The target is a cell division protein with this sequence: MNTFDKVKQIAEANKEGFTISLLDFQTPKNGYCVAMKMTQDSFGDEGLKRVIEIAKQSTYVVGGWYDNQSKRFYYDCVMIVEELQAALSLGRANEQLAIFDIGNANVIEL

The starting binder is a nanobody, numbered sequentially rather than by an antibody scheme: QVQLQESGGGLVQAGGSLRLSCAASGSLSSLSIMGWYRQAPGKQREFVAISYGDVTDSAGSVKGRFTISRDNAKNTVYLQMNSLEPEDTAVYYCNVERGLEYYWGQGTQVTVSA

Predicted complex (target, then binder):
């Protein structure tokens, strides 16, 4: 099963949201999720292909979620940042409205 | 795996400048996240500056004094440290994030004397 098929299988099983490493398909337990601006509005099969290519050149981390309003699966190349101030800096630099604190399951608005 | 080698630390008088370098080995791209952190004795490691692609930012305490830059052809990130203060005394670490793992250098000591 290639990377695209494996990520799509995980996404379909986790419509509420997922974040995985492309290196070992593990889910992060700690840190802060910050989406990369350059993958904004990436959805569907073509969006996933683009996000995977970008992640392979950067973080090797992909996330996604299904939006019931638009009926689209959105994908992101994700930075998992250990330190809060670095995550806040990257979130603002990537024009994100929020970042996610994995360990506390908490959204931090910017 | 990624290996990081820091250099450029040393002793400098307050008001002086230093330029730190961190060379990365392995397969990295301009989109790889590279950063600088520091740890003073008895304190937690703290964020200094970060770079990915053309994006850069720095901690508020060093903004305007420290500038991160990178030479992607050399897989190297730099920290230009100006107007140094004794409070900047710390071991400075370079890091790279890849997958869910963080790769750290050995650190380079910066000591700022009054």
């Amino acid at each position: 099963m290639n990377t695209f098929d494996k990520v799509k299988q995980i996404a379909e099983a986790n419509k509420e949201g997922f974040t995985i490493s492309l290196l070992d398909f593990q889910t992060p337990k700690n840190g802060y999720c910050v989406a990369m601006k350059m993958t904004q509005d990436s959805f569907g099969d073509e969006g996933l292909k683009r996000v995977i290519e970008i992640a392979k050149q950067s973080t090797y981390v992909v996330g996604g979620w299904y939006d019931n309003q638009s009926k689209r699966f959105y994908y992101d190349c994700v930075m998992i940042v250990e330190e809060l101030q670095a995550a806040l800096s990257l979130g603002r630099a990537n024009e994100q409205l929020a970042i996610f604190d994995i360990g506390n399951a908490n959204v931090i608005e910017l | 795996q990624v290996q990081l080698q820091e250099s450029g630390g040393g002793l400098v008088q307050a008001g002086g400048s230093l330029r730190l370098s961190c060379a990365a080995s392995g397969s990295l791209s301009s989109l790889s996240i590279m950063g600088w952190y520091r740890q003073a004795p008895g304190k937690q490691r703290e964020f200094v500056a970060i770079s990915y692609g053309d994006v850069t930012d720095s901690a508020g305490s060093v903004k305007g004094r420290f500038t991160i830059s990178r030479d992607n052809a050399k897989n190297t990130v730099y920290l230009q440290m100006n107007s140094l203060e004794p409070e900047d005394t710390a071991v400075y670490y370079c890091n790279v994030e890849r997958g869910l793992e963080y790769y750290w250098g050995q650190g380079t000591q910066v000591t700022v004397s009054a």

All structures and binding outcomes here are computed predictions, not measurements.

## Variant 1: positions 57 and 102

Two replacements are made in the binder: aspartate 57 to glutamate in CDR2, and tyrosine 102 to histidine in CDR3. Of the starting design and this variant, the better predicted binder is the variant, by a wide margin. It becomes the parent, on which further replacements are made.

Glu57 keeps the hydrogen bond and packing with target Ser89 and, one carbon longer, also reaches Ala93 on the same helix. His102 still lies against target Glu82 and bonds to the Ile80 backbone, but gives up tyrosine's bond to Glu82 and its packing against Ile80. This comparison alone cannot credit either replacement.

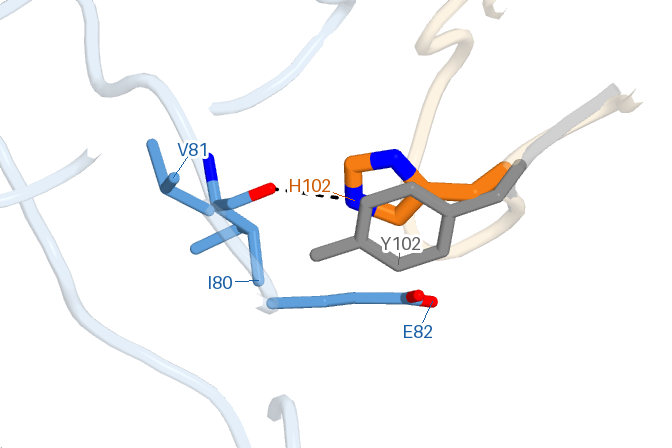
Tyrosine 102 to histidine near target Ile80, Val81 and Glu82, with the old side chain gray, the new one orange and target residues blue. Each close-up shows one of several predicted models, with close polar atoms joined by dashes; a bond that most other predictions lack is treated as absent in the text.

## Variant 2: position 57

The thing to know about reverting glutamate 57 to aspartate is that it weakens the predicted interaction. Asp57 retains both contacts with target Ser89 but no longer touches Ala93, and added framework packing on that helix does not compensate. Since His102 is unchanged, the comparison isolates a benefit of glutamate, probably its longer reach. Glu57 stays.

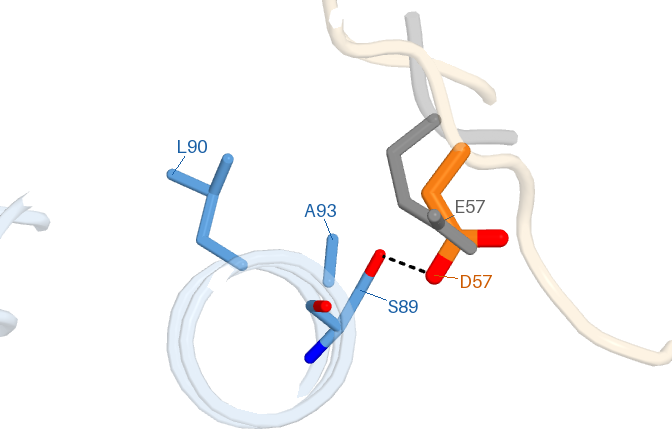
Glutamate 57 to aspartate, beside target Ser89, Leu90 and Ala93.

## Variant 3: position 52

Should tyrosine 52 in CDR2 be changed to methionine, recognition of the target is expected to deteriorate. Both side chains rest against target Met36 and Met79, but only tyrosine forms a hydrogen bond with Asn94. Methionine appears to satisfy the nonpolar part of this site while neglecting its polar edge. The parent keeps Tyr52.

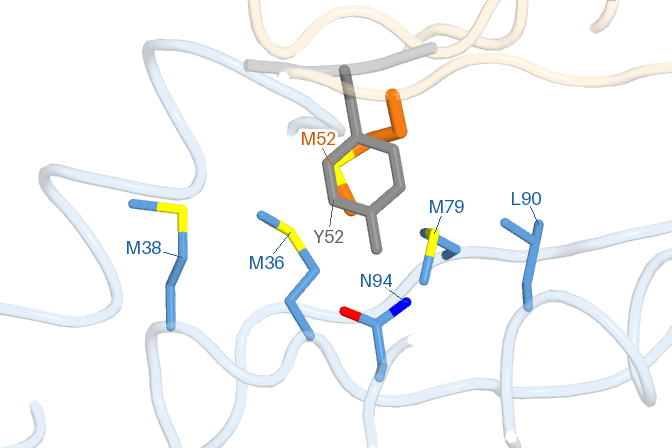
Tyrosine 52 to methionine, among target Met36, Met79 and Asn94.

## Variant 4: position 97

Between the parent and a variant changing glutamate 97 to valine in CDR3, the parent is by far the better predicted binder. Glu97 lies against target Thr59, Met79 and Ile80 and hydrogen-bonds to the Ile80 backbone, whereas Val97 only grazes Ile80. Binder Leu100 also loses contact with target Thr27. Valine's side chain cannot form the bond and seems too short to fill the space.

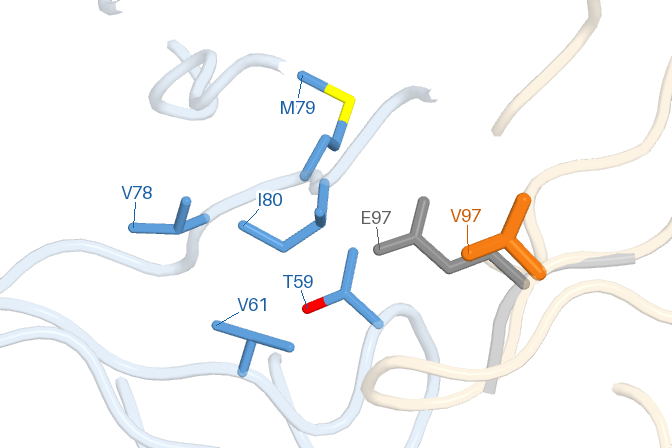
Glutamate 97 to valine, near target Thr59, Met79 and Ile80.

## Variant 5: positions 33 and 98

Changing isoleucine 33 to aspartate in CDR1 together with arginine 98 to phenylalanine in CDR3 greatly weakens the predicted interaction. In the parent, Ile33 contacts target Thr59 and Met79, and Arg98 contacts target Tyr60. The variant cannot be placed reliably on the target, so its contacts are unknown. A charge beside nonpolar Met79 could be costly, but the effects cannot be separated, and both replacements are dropped.

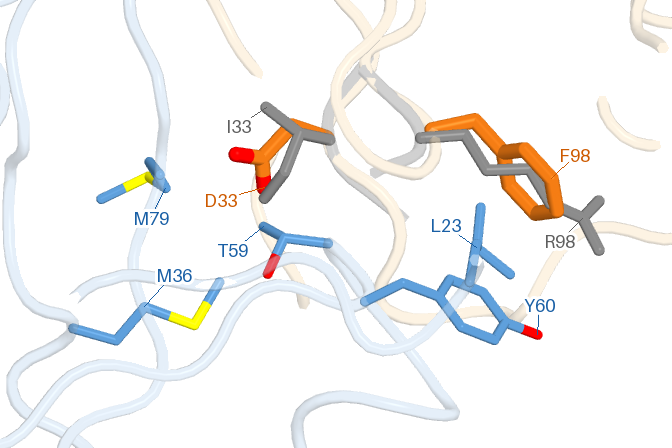
Isoleucine 33 to aspartate and arginine 98 to phenylalanine, overlaid on the parent's pose near target Thr59, Tyr60 and Met79.

## Variant 6: positions 31 and 98

If leucine 31 is changed to isoleucine in CDR1 and arginine 98 to aspartate in CDR3, modelled recognition deteriorates sharply. Leu31 touches target Met38, Gln57 and Ser58, while Ile31 touches Met36 and Ser58. Asp98 loses target Tyr60 and finds no stable partner. The binder shifts, breaking the hydrogen bonds from its Ser29 and Gly99 to the backbones of target Gln57 and Thr59, respectively. Either replacement could be responsible, and neither is kept.

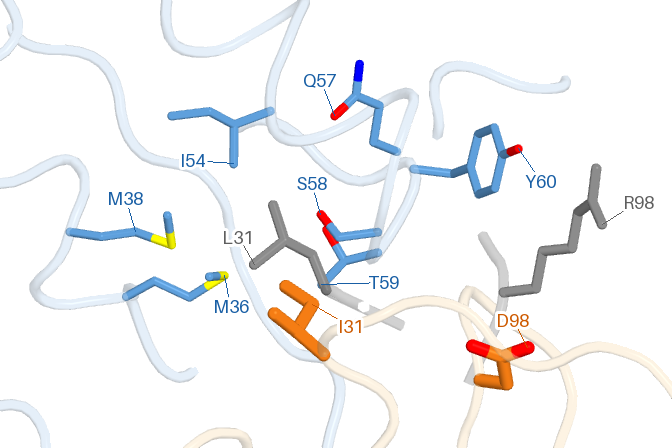
Leucine 31 to isoleucine and arginine 98 to aspartate, with target Met36, Met38, Gln57, Ser58 and Tyr60.

## Variant 7: position 29

Of the parent and a variant changing serine 29 to lysine in CDR1, the better predicted binder is the variant. Lys29 still rests against target Gln57 but loses serine's hydrogen bond to its backbone. Binder Leu31 now bonds to Gln57, backbone to backbone, while binder Phe47 gains contact with target Ser89 and binder Arg98 with target Leu23. Lysine forms no salt bridge, so the benefit may come from these adjustments. This variant becomes the parent.

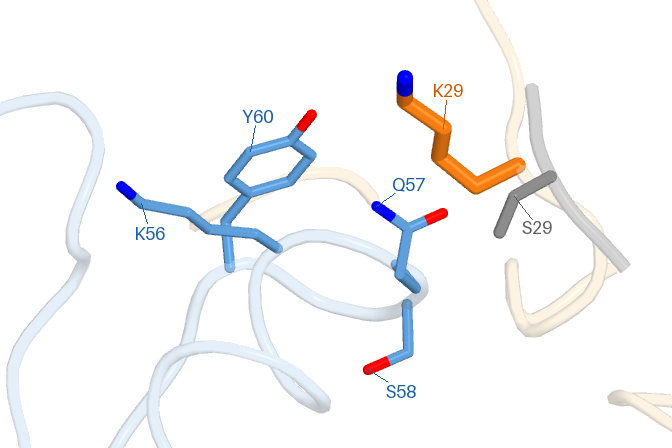
Serine 29 to lysine, near target Lys56, Gln57 and Ser58.

## Variant 8: position 33

The main point about isoleucine 33 to valine in CDR1 is that it strengthens the computed interaction. Val33 touches the same target residues, Thr59 and Met79. Nearby, new hydrogen bonds join the backbone of binder Leu31 to target Ser58, and that of binder Ser32 to the backbone of target Gln57. A side chain one carbon smaller may let the loop settle closer while preserving nonpolar contact. Val33 is carried forward.

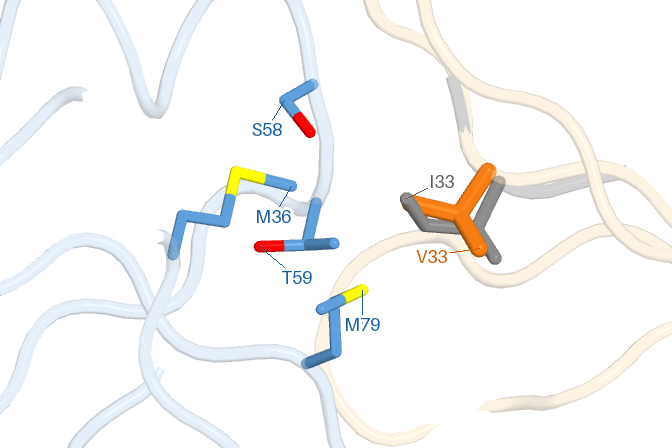
Isoleucine 33 to valine, with target Ser58, Thr59 and Met79.

## Variant 9: position 97

Should glutamate 97 be changed to valine in this newer parent, recognition is predicted to fall steeply. Glutamate's packing against target Thr59, Met79 and Ile80 and its bond to the Ile80 backbone give way to glancing contact with Ser58 and Thr59. Binder Leu31 also loses its hydrogen bonds to the target. A large penalty in both parents suggests that Glu97 is an anchor, and it is retained.

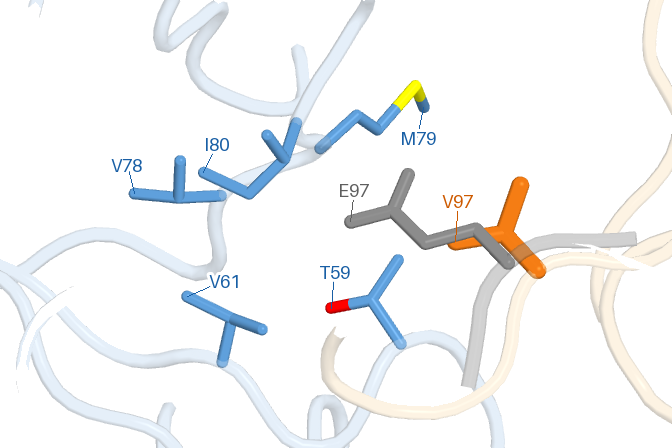
Glutamate 97 to valine, beside target Thr59, Val61, Met79 and Ile80.

## Variant 10: position 57

When the current parent is compared with a variant changing glutamate 57 to aspartate, the better predicted binder is the parent. Asp57 keeps the hydrogen bond to target Ser89 and this time touches Ala93, but it no longer packs against Ser89. Together with variant 2, this suggests that aspartate can cover either helix residue, whereas glutamate spans both.

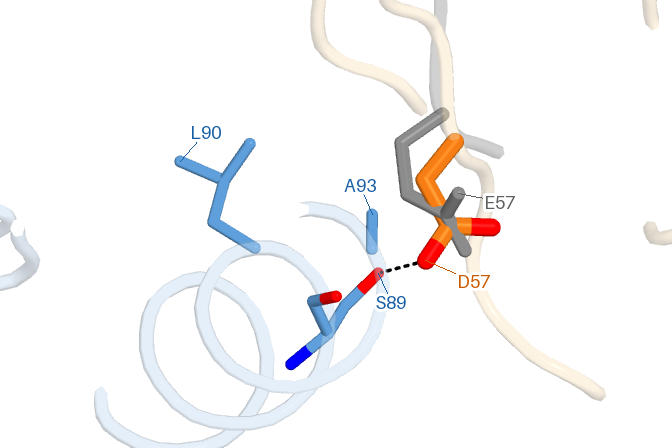
Glutamate 57 to aspartate, with target Ser89, Leu90 and Ala93.

## Variant 11: position 57

The predicted effect of glutamate 57 to proline is a weaker interaction. Pro57 keeps contact with target Ser89 and Ala93 and adds Leu90, but its ring cannot hydrogen-bond to Ser89. The CDR1 bonds gained in variant 8 also disappear. Broader nonpolar contact apparently does not make up for these losses, and the parent stands.

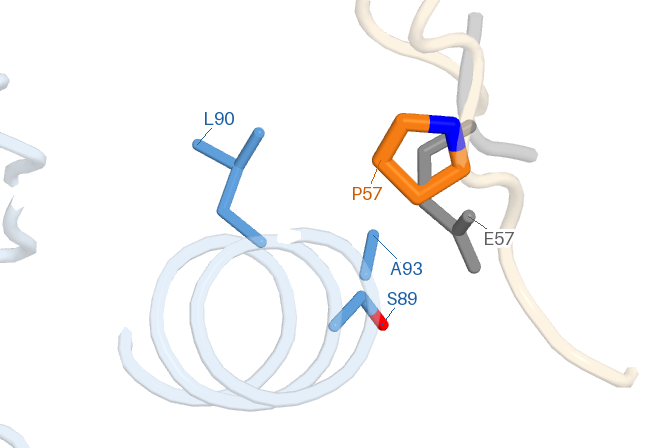
Glutamate 57 to proline, beside target Ser89, Leu90 and Ala93.

## Variant 12: position 57

If glutamate 57 is changed to methionine, recognition is expected to deteriorate greatly. Met57 lies against target Ala93 and Asn94 and leaves Ser89 entirely. Binder Arg45 gains a salt bridge with target Glu83, but binder Leu31, Tyr52 and Leu100 each lose a contact. Length alone thus seems insufficient. Glutamate, which stays, is the only residue tried here that both bonds to Ser89 and packs against Ser89 and Ala93.

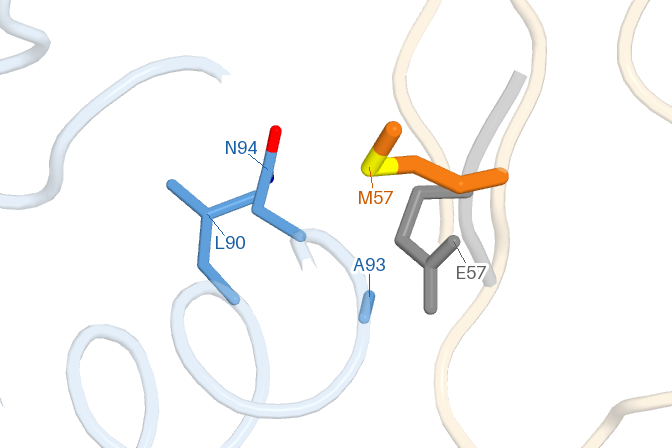
Glutamate 57 to methionine, with the parent overlaid on the new pose near target Leu90, Ala93 and Asn94.

## Variant 13: position 99

Of the parent and a variant changing glycine 99 to phenylalanine in CDR3, the parent is predicted to bind better. Phe99 preserves the backbone bond to target Thr59 and adds packing against Leu23 and Tyr60. Its neighbors rearrange: binder Arg98 loses target Leu23, and binder Leu100 trades target Gln26 for Val61 and Ile80. These mixed changes do not clearly explain the result, though the loop may depend on glycine's small size or flexibility.

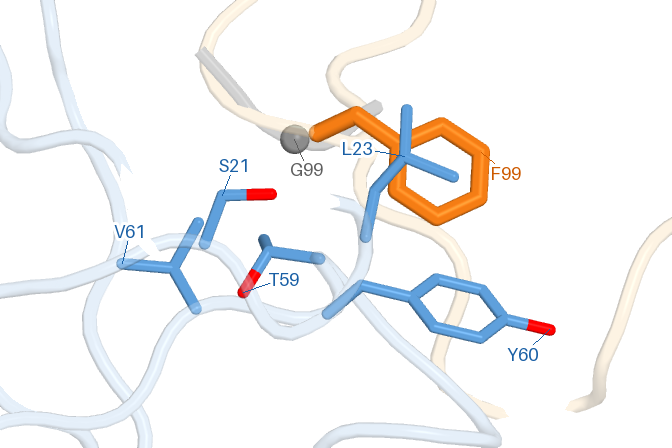
Glycine 99 to phenylalanine, near target Leu23, Thr59 and Tyr60.

## Variant 14: positions 100 and 102

The thing to know about pairing leucine 100 to glutamate with histidine 102 to phenylalanine, both in CDR3, is that it greatly weakens the modelled interaction. Leu100 nestles against target Ser21, Gln26, Thr27 and Pro28. Glu100 keeps only Pro28 of these and bonds to the backbone of the target's own Lys29, but brings its negative charge close to target Asp24. Phe102 touches target Ile80, Val81 and Glu82 but lacks histidine's bond to the Ile80 backbone. Repulsion and lost contacts may both contribute, and neither replacement is kept.

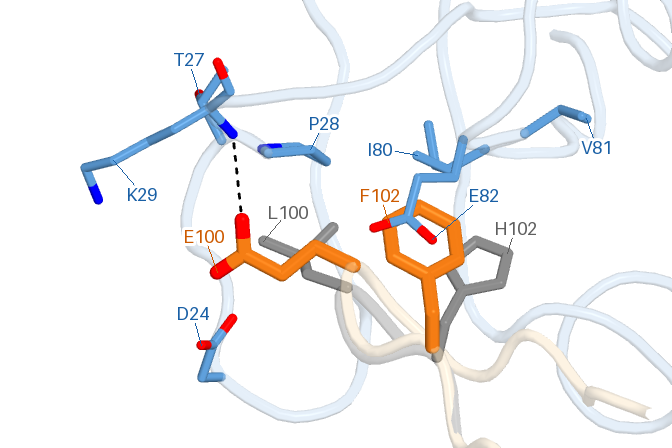
Leucine 100 to glutamate and histidine 102 to phenylalanine, with target Asp24, Pro28, Lys29, Ile80 and Glu82.

## Variant 15: positions 30 and 31

Should serine 30 be changed to glycine and leucine 31 to phenylalanine in CDR1, recognition is predicted to suffer badly. Ser30 only brushes target Gln57, and Gly30 makes no lasting contact. Phe31 still touches target Met38 and Ser58, but loses the packing against Gln57 and the hydrogen bonds to Gln57 and Ser58. Binder Ser32 and Glu57 lose their bonds to the target too. The bulky ring, the flexible glycine or both may unseat the loop, and the parent is retained.

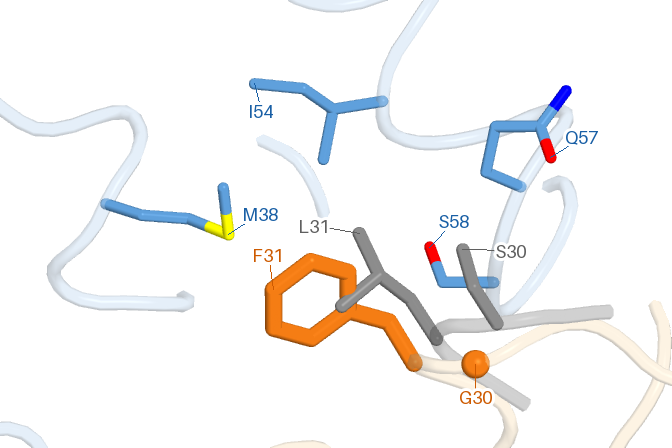
Serine 30 to glycine and leucine 31 to phenylalanine, near target Met38, Gln57 and Ser58.

## Variant 16: position 52

Between the parent and a variant changing tyrosine 52 to lysine in CDR2, the parent is much the better predicted binder. Lys52 keeps the hydrogen bond to target Asn94 but loses the ring's packing against Met36, Met38 and Met79. Binder Leu31 and Val33 also lose their contacts with this methionine patch, which probably suits a charged group poorly. Read with variant 3, this suggests that both of tyrosine's roles matter, the packing perhaps more.

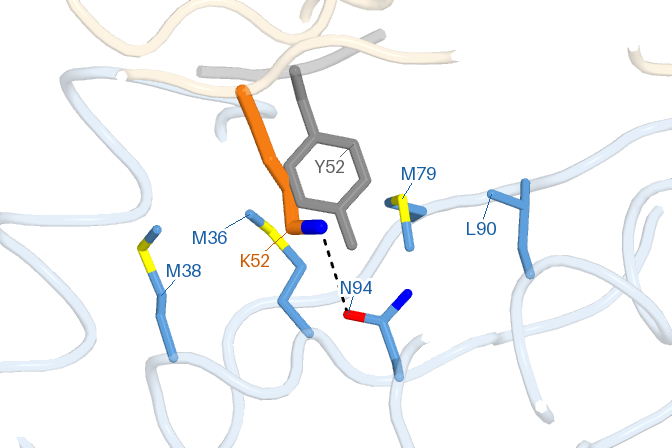
Tyrosine 52 to lysine, among target Met36, Met38, Met79 and Asn94.

## Final design and target preferences

The best design is variant 8, which is predicted to bind far better than the starting nanobody. It carries serine 29 to lysine, isoleucine 33 to valine, aspartate 57 to glutamate and tyrosine 102 to histidine, although the separate effect of the last is unresolved.

Final sequence: QVQLQESGGGLVQAGGSLRLSCAASGSLKSLSVMGWYRQAPGKQREFVAISYGDVTESAGSVKGRFTISRDNAKNTVYLQMNSLEPEDTAVYYCNVERGLEHYWGQGTQVTVSA

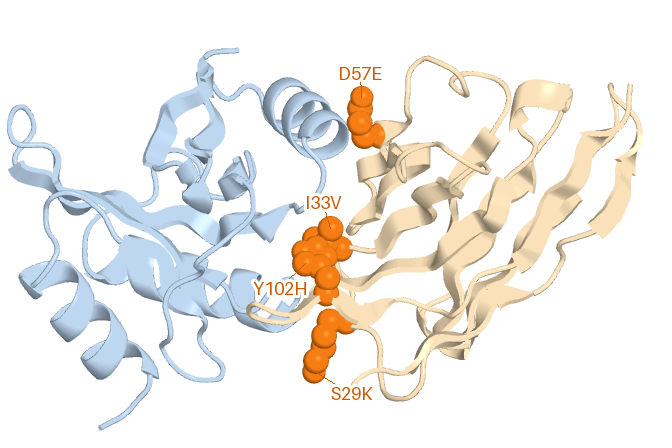
The final complex, with the target pale blue, the binder pale orange and side chains that differ from the start as orange spheres.

The predictions favor a binder that combines close packing with hydrogen bonds, often from the same residue. In CDR2, this means an aromatic ring with a polar tip, Tyr52, over the target's methionine patch and Asn94, and a long polar side chain, Glu57, across target Ser89 and Ala93. In CDR3, they favor the long, polar Glu97 reaching the backbone of target Ile80 and the small Gly99 against target Thr59. In CDR1, they favor Lys29 and the compact, nonpolar Val33, which accompany additional backbone bonding to target Gln57 and Ser58. Binder Leu31, Arg98, Leu100 and His102 also carry the interface, but the evidence for them comes only from paired replacements.

The predictions disfavor valine at binder position 97, lysine or methionine at 52, a shorter or nonpolar side chain at 57, and a bulky ring at 99. Less certainly, they disfavor negative charges at 33, 98 and 100 and a differently shaped side chain at 31. Added nonpolar contact does not by itself improve predicted binding to this target.